Mutating a minibinder against a Blastopirellula carboxypeptidase regulatory-like domain

The starting design is a 77-residue minibinder that lays a sheet and its loops against the target, a carboxypeptidase regulatory-like domain-containing protein from Blastopirellula. All structures and binding outcomes here are computed, not measured.

Target: MGASGCNATSGPPTGVVQGQVTFDGKPVTNGDITFYSGELGSGISEALDADGKYVTQTPIRTGSYTVTILPPSQPPPEDPRQLIVRVVSKDIPAKYRDPKKSGLRIDVREGDNSFDIEMSE

Starting binder: NVLEEILKELDEFEKSQKNSNFPKFYEVKDGDEVIAYVFFQKSPDGKKLKVLIQIEGEPPYRMTLDEAKRYIKALLQ

Here is the predicted structure of the unmutated complex.
Amino acid sequence: MGASGCNATSGPPTGVVQGQVTFDGKPVTNGDITFYSGELGSGISEALDADGKYVTQTPIRTGSYTVTILPPSQPPPEDPRQLIVRVVSKDIPAKYRDPKKSGLRIDVREGDNSFDIEMSE
Amino acid sequence: NVLEEILKELDEFEKSQKNSNFPKFYEVKDGDEVIAYVFFQKSPDGKKLKVLIQIEGEPPYRMTLDEAKRYIKALLQ
Repeated sequence: MGASGCNATSGPPTGVVQGQVTFDGKPVTNGDITFYSGELGSGISEALDADGKYVTQTPIRTGSYTVTILPPSQPPPEDPRQLIVRVVSKDIPAKYRDPKKSGLRIDVREGDNSFDIEMSE
Repeated sequence: NVLEEILKELDEFEKSQKNSNFPKFYEVKDGDEVIAYVFFQKSPDGKKLKVLIQIEGEPPYRMTLDEAKRYIKALLQ
């Protein structure tokens, strides 16, 4: 059948996370949501859509994740040593951008997970 | 060297994705201080290896894995 390496794709249990990000009740449509666990070595980043919604495009390992909401991602500058113009997002308070301060956590379970985030100042 | 560590992790991610499609996460440290976060994942269509690099105090950068390697190699010069 397939090579032994190909069969290794059936690994640890995984889940998919979906939800909506809002700020003061309004969808956040210019940003990225990130999930990460240093303990698991696992994480993913997804862009928020026009309704402030997201879905993890690939299943991630089950476990506990810290969540942050970041300003919209940019392509790298043509010269990596150049300063880039900082994008300031008024819809994303600074604390939610910092994994040490966001206070957002999810326990991802096998299968489908729902995680809606309401941000406020 | 922090930049060499990132490049090593990019290479390891590329190799791992030939046998797995699990996204990965790496904390870039200077001593005991985390200075950046790197997210490794495939594009939604499964055809490209993508990287998002988040450095504290800067907007995140999204690029292909090949772009990330070139970026890091340029900084090492």

Binder Phe25 and Phe39 rest on the target's strands around Tyr36. Binder Pro60 and Arg62 make backbone hydrogen bonds with target Gln74, while the binder's second helix meets target Pro76 and Pro80. Each mutant is built on the best design so far, called the reference.

1. Y37R/A74I. Binder Tyr37 lies against target Pro99, and binder Ala74 against target Pro80. The pair is predicted to improve on the starting design and becomes the reference. Arg37 keeps Pro99 and adds target Tyr36, while Ile74 stays on Pro80. Arginine's reach may help it span both rings, though either mutation could be responsible.

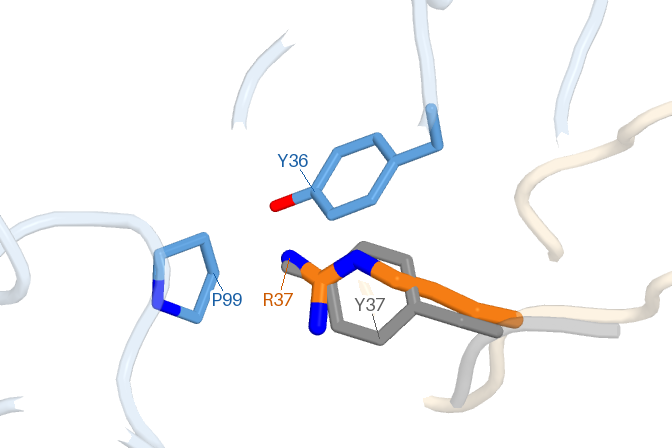
Y37R beside target Tyr36 and Pro99, with the old side chain gray, the new one orange and target residues blue. Dashes in these pictures mark polar contacts in a single prediction; the description keeps to bonds found in a majority of the models.

2. P60A/L75F. Binder Pro60 packs against target Leu70 and Ser73, and binder Leu75 against target Pro80. Checked in silico, this looks like a downgrade, so the reference stays. Ala60 keeps its backbone bond to target Gln74 but loses the packing, while Phe75 adds target Arg81. Alanine may be too small here, although the phenylalanine could also be at fault.

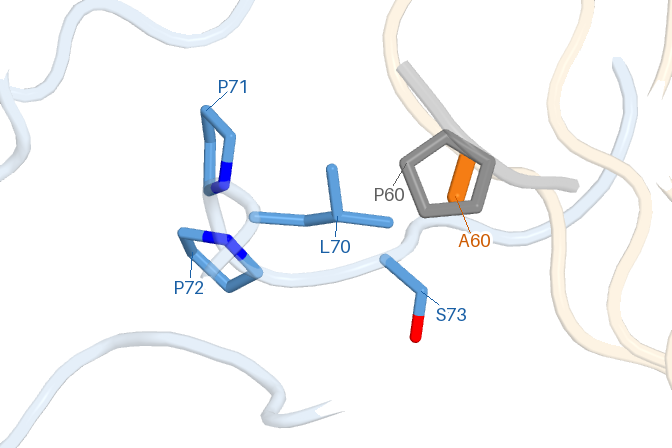
P60A with target Leu70, Pro71, Pro72 and Ser73.

3. Q41M/G57Q. Binder Gln41 hydrogen bonds to the backbone of target Ser45, and binder Gly57 has no steady contact in this reference. Together the mutations seem to diminish predicted affinity sharply, and both are dropped. The mutant has no reliable modelled pose. Methionine cannot replace the amide's hydrogen bond, and glutamine may strain a loop that suits glycine, but these remain guesses.

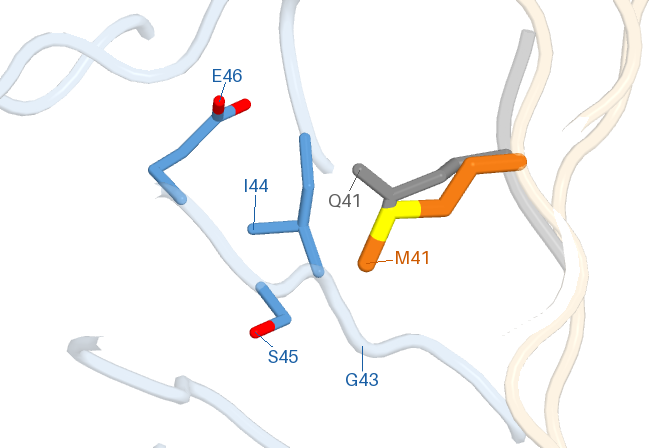
Q41M laid onto the earlier design's pose, near target Gly43, Ile44, Ser45 and Glu46.

4. F22L/I74K. Binder Phe22 now only grazes target Pro59, and binder Ile74 sits on target Pro80. The model reports improved binding, making this the new reference. Leu22 settles against target Pro12 and Arg61, and Lys74 keeps the Pro80 contact. Leucine may fit this edge better than a flat ring, and lysine offers carbons for packing with a tip that tolerates water. Their contributions cannot be separated.

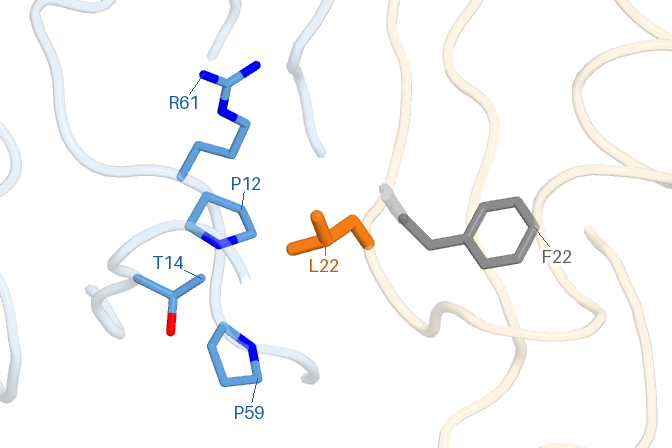
F22L among target Pro12, Thr14, Pro59 and Arg61.

5. P23N/K24Q. Binder Pro23 packs against target Gly43, Ile44 and Ile60, while binder Lys24 brushes target Gly41 through Gly43. This form is expected to perform worse than the reference and is set aside. Asn23 trades the packing for a hydrogen bond to target Thr58, and Gln24 stays as peripheral as the lysine. Losing the nonpolar contact with two isoleucines is the likelier cost.

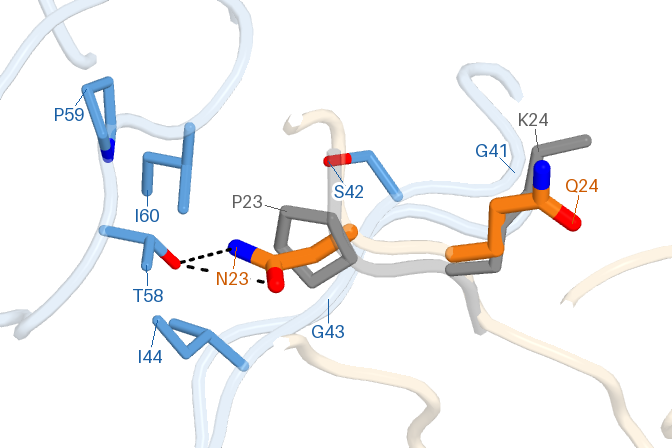
P23N/K24Q near target Gly41 through Ile44 and Thr58 through Ile60.

6. P60L. Binder Pro60 lies along target Leu70 through Ser73, with its backbone bonded to target Gln74. The prediction is an improvement, and Leu60 joins the reference. It keeps Leu70, Ser73 and the backbone bond, giving up target Pro71 and Pro72 to reach target Asp32. Binder Gln41 and Leu52 gain packing, although binder Arg62 loses a salt bridge to Asp32. A longer nonpolar side chain probably fills this space better, which would fit alanine's showing in mutant 2.

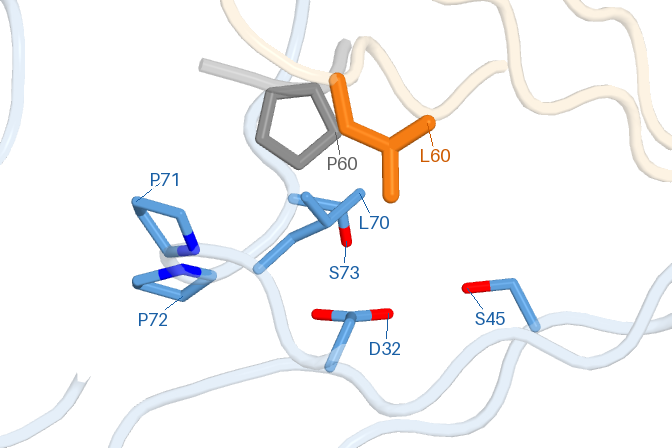
P60L with target Asp32, Ser45 and Leu70 through Ser73.

7. Q77K. Gln77, the binder's last residue, has no lasting contact with the target. In silico the swap looks like a wash, and it is not kept. Lys77 finds no partner either, so the added charge presumably just faces solvent.

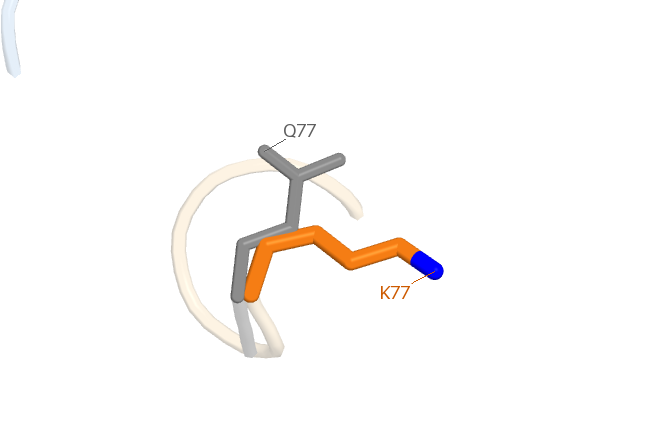
Q77K, with no target residue close enough to be drawn.

8. R62K. Binder Arg62 hydrogen bonds to target Ser73 and pairs its backbone with target Gln74. The mutation seems to leave predicted affinity intact, so the reference keeps arginine. Lys62 loses the Ser73 bond but retains the backbone pairing, which suggests that the main chain does the more important work here.

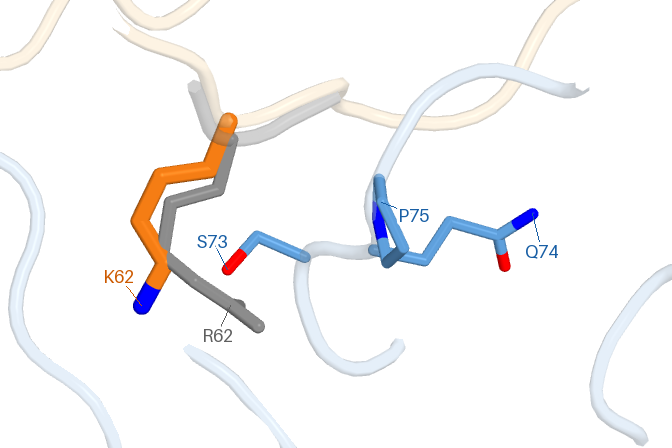
R62K beside target Ser73, Gln74 and Pro75.

9. K24Q. Binder Lys24 skims target Gly41, Ser42 and Gly43, and this time it changes alone. Modelled binding improves, and Gln24 is carried forward. Glutamine touches those residues just as lightly, so the contacts do not explain the gain. The result does point to P23N as the problem in mutant 5, though that reference lacked Leu60.

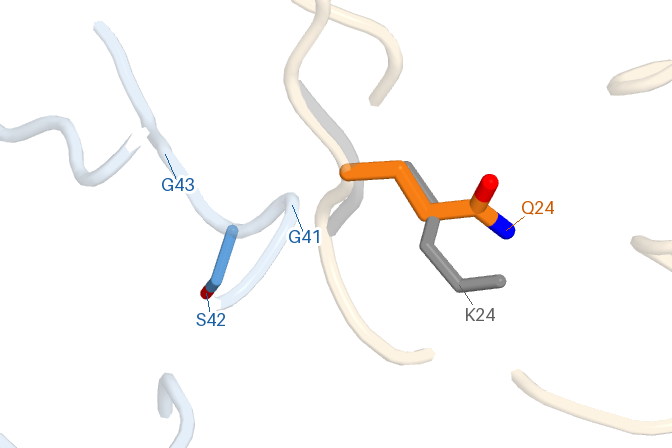
K24Q next to target Gly41, Ser42 and Gly43.

10. F25L. Binder Phe25 covers target Tyr36, Ser37, Gly38, Ser42 and Gly43, with a backbone bond to target Gly41. The leucine form is predicted to perform on a par with the reference, which stands. Leu25 loses Ser37 and Gly38 but keeps the rest. A smaller hydrophobic side chain apparently covers enough of this patch.

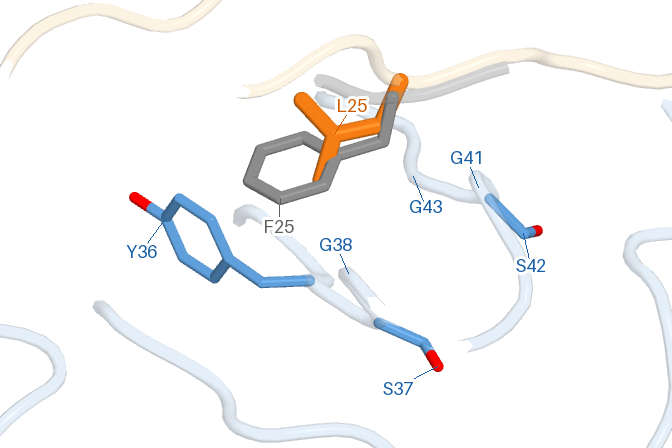
F25L against target Tyr36 through Gly38 and Gly41 through Gly43.

11. E58P. Binder Glu58 sits in a loop, making only glancing contact with target Ile84 and Arg86. The computed result is a large regression, and the mutant is discarded. Pro58 packs against target Pro71, but binder Gly57 loses its backbone bond to target Arg86, and binder Pro59 leaves target Gln74. A second consecutive proline probably forces the loop into a shape that suits its neighbors poorly.

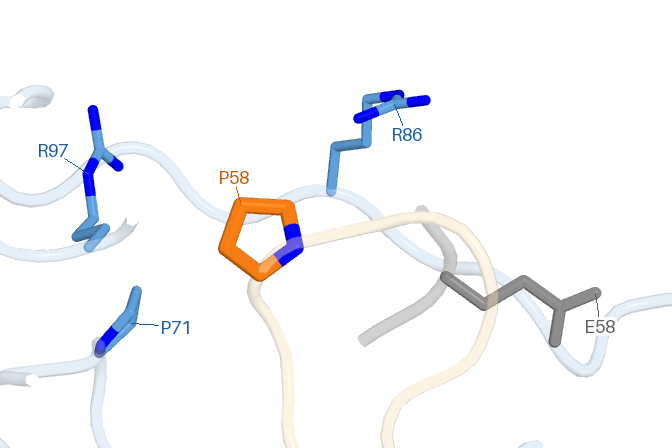
E58P with the old binder laid onto the new pose, showing target Pro71, Arg86 and Arg97.

12. L52K/E58G. Binder Leu52 rests on target Ser45, and binder Glu58 again lies at the fringe of target Ile84 and Arg86. Computationally this looks about even, so neither mutation is adopted. Lys52 forms a salt bridge with target Asp32 and hydrogen bonds to Ser45, while Gly58 stays marginal. The new polar bonds may only repay the cost of shedding water, or the mutations may offset each other. Tolerance of glycine suggests that proline's rigidity, more than the lost glutamate, hurt mutant 11.

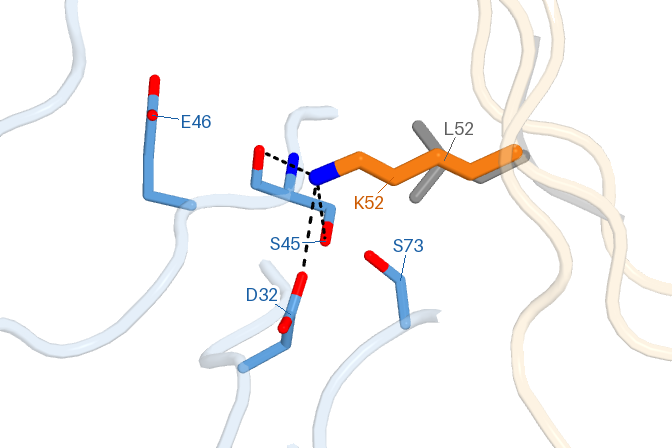
L52K with target Asp32, Ser45, Glu46 and Ser73.

13. P23L. Binder Pro23 nestles against target Ile44, Thr58 and Ile60. Leucine seems to cut predicted affinity greatly, so proline stays. Leu23 keeps Ile44 and Thr58 but loses Ile60, and binder Leu22 slips off target Arg61. Since the asparagine mutant also lost Ile60 and fell behind, this site probably needs proline's compact ring and restrained backbone, beyond simple hydrophobicity.

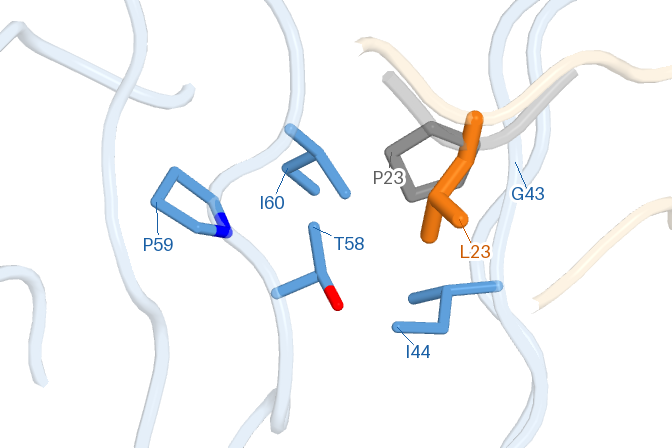
P23L among target Gly43, Ile44, Thr58, Pro59 and Ile60.

14. E27Q. Binder Glu27 only just reaches target Tyr36 and Gly38. The model shows essentially unaltered binding, and the reference is retained. Gln27 makes the same faint contacts, so the negative charge appears to matter little here.

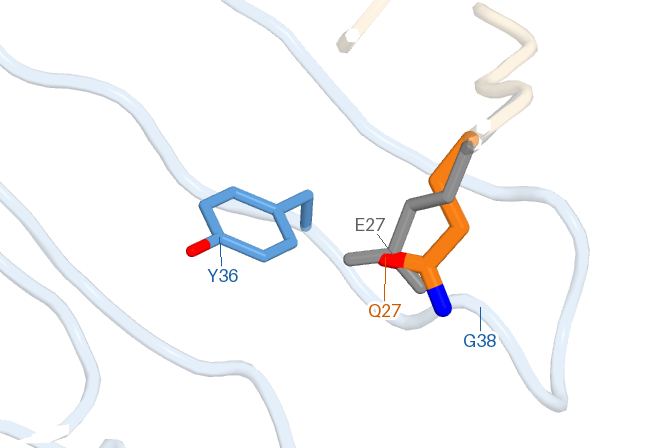
E27Q near target Tyr36 and Gly38.

15. R37E. Binder Arg37 hydrogen bonds to target Tyr36 and packs against both that ring and target Pro99. The glutamate form is expected to perform far worse than the reference and is dropped. Glu37 hardly meets either residue. Tyrosine and arginine both reach Pro99, so glutamate is probably too short, and its negative charge is less suited to lying against an aromatic ring.

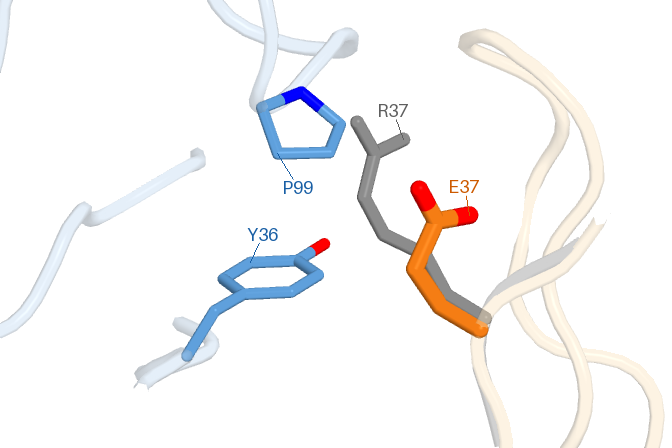
R37E beside target Tyr36 and Pro99.

16. R62K/Y71F. Binder Arg62 packs against and hydrogen bonds to target Ser73, besides pairing with the backbone of target Gln74. Binder Tyr71 rests on target Pro76. The pair is a predicted regression, leaving the reference unchanged. Lys62 keeps only the backbone bond, while Phe71 spreads onto target Pro77 and Pro80. R62K alone was neutral on an earlier reference, so suspicion falls on Y71F or the combination, though Phe71's wider contacts do not explain the loss.

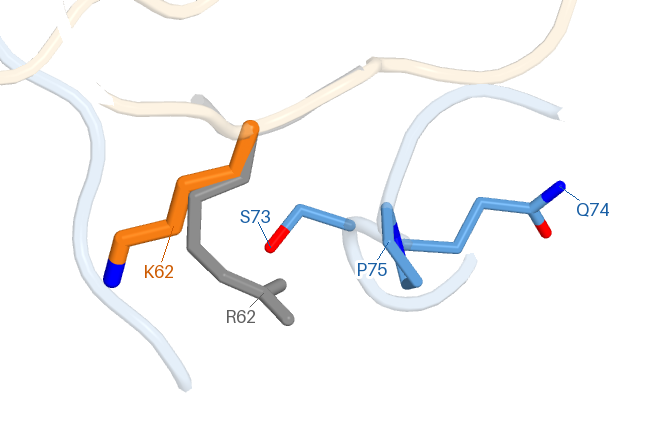
R62K with target Ser73, Gln74 and Pro75.

The best design is mutant 9, which carries F22L/K24Q/Y37R/P60L/A74K. It has a confidently modelled interface and is predicted to bind far better than the start.

Final binder: NVLEEILKELDEFEKSQKNSNLPQFYEVKDGDEVIARVFFQKSPDGKKLKVLIQIEGEPLYRMTLDEAKRYIKKLLQ

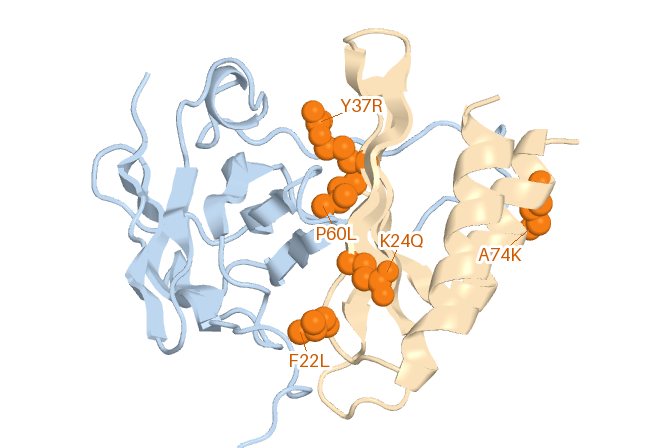
The final complex, with the target pale blue, the binder pale orange and side chains that differ from the start as orange spheres.

On the target's strands and nearby loops, the predictions favor proline at binder 23 against target Ile44 and Ile60, and a long side chain such as arginine at binder 37 across target Tyr36 and Pro99. Binder 25 takes phenylalanine or leucine, while Phe39, never varied, covers target Thr34 through Tyr36. Glutamine is preferred to lysine at binder 24, for unclear reasons.

Along the target's proline-rich loop, they favor leucine at binder 60 against target Leu70, with the backbones of binder 60 and 62 bonded to target Gln74. Binder Tyr61, Met63, Tyr71 and Leu75 supply packing on the prolines. Leu22 and Lys74 are favored as a pair, and Gln41 and Gly57 are safest kept, since changing both loses a dependable pose.

The models argue most strongly against leucine at binder 23, glutamate at 37 and proline at 58. The charge changes tried at binder 27 and 77, and new polar bonds from 52, bring no predicted gain.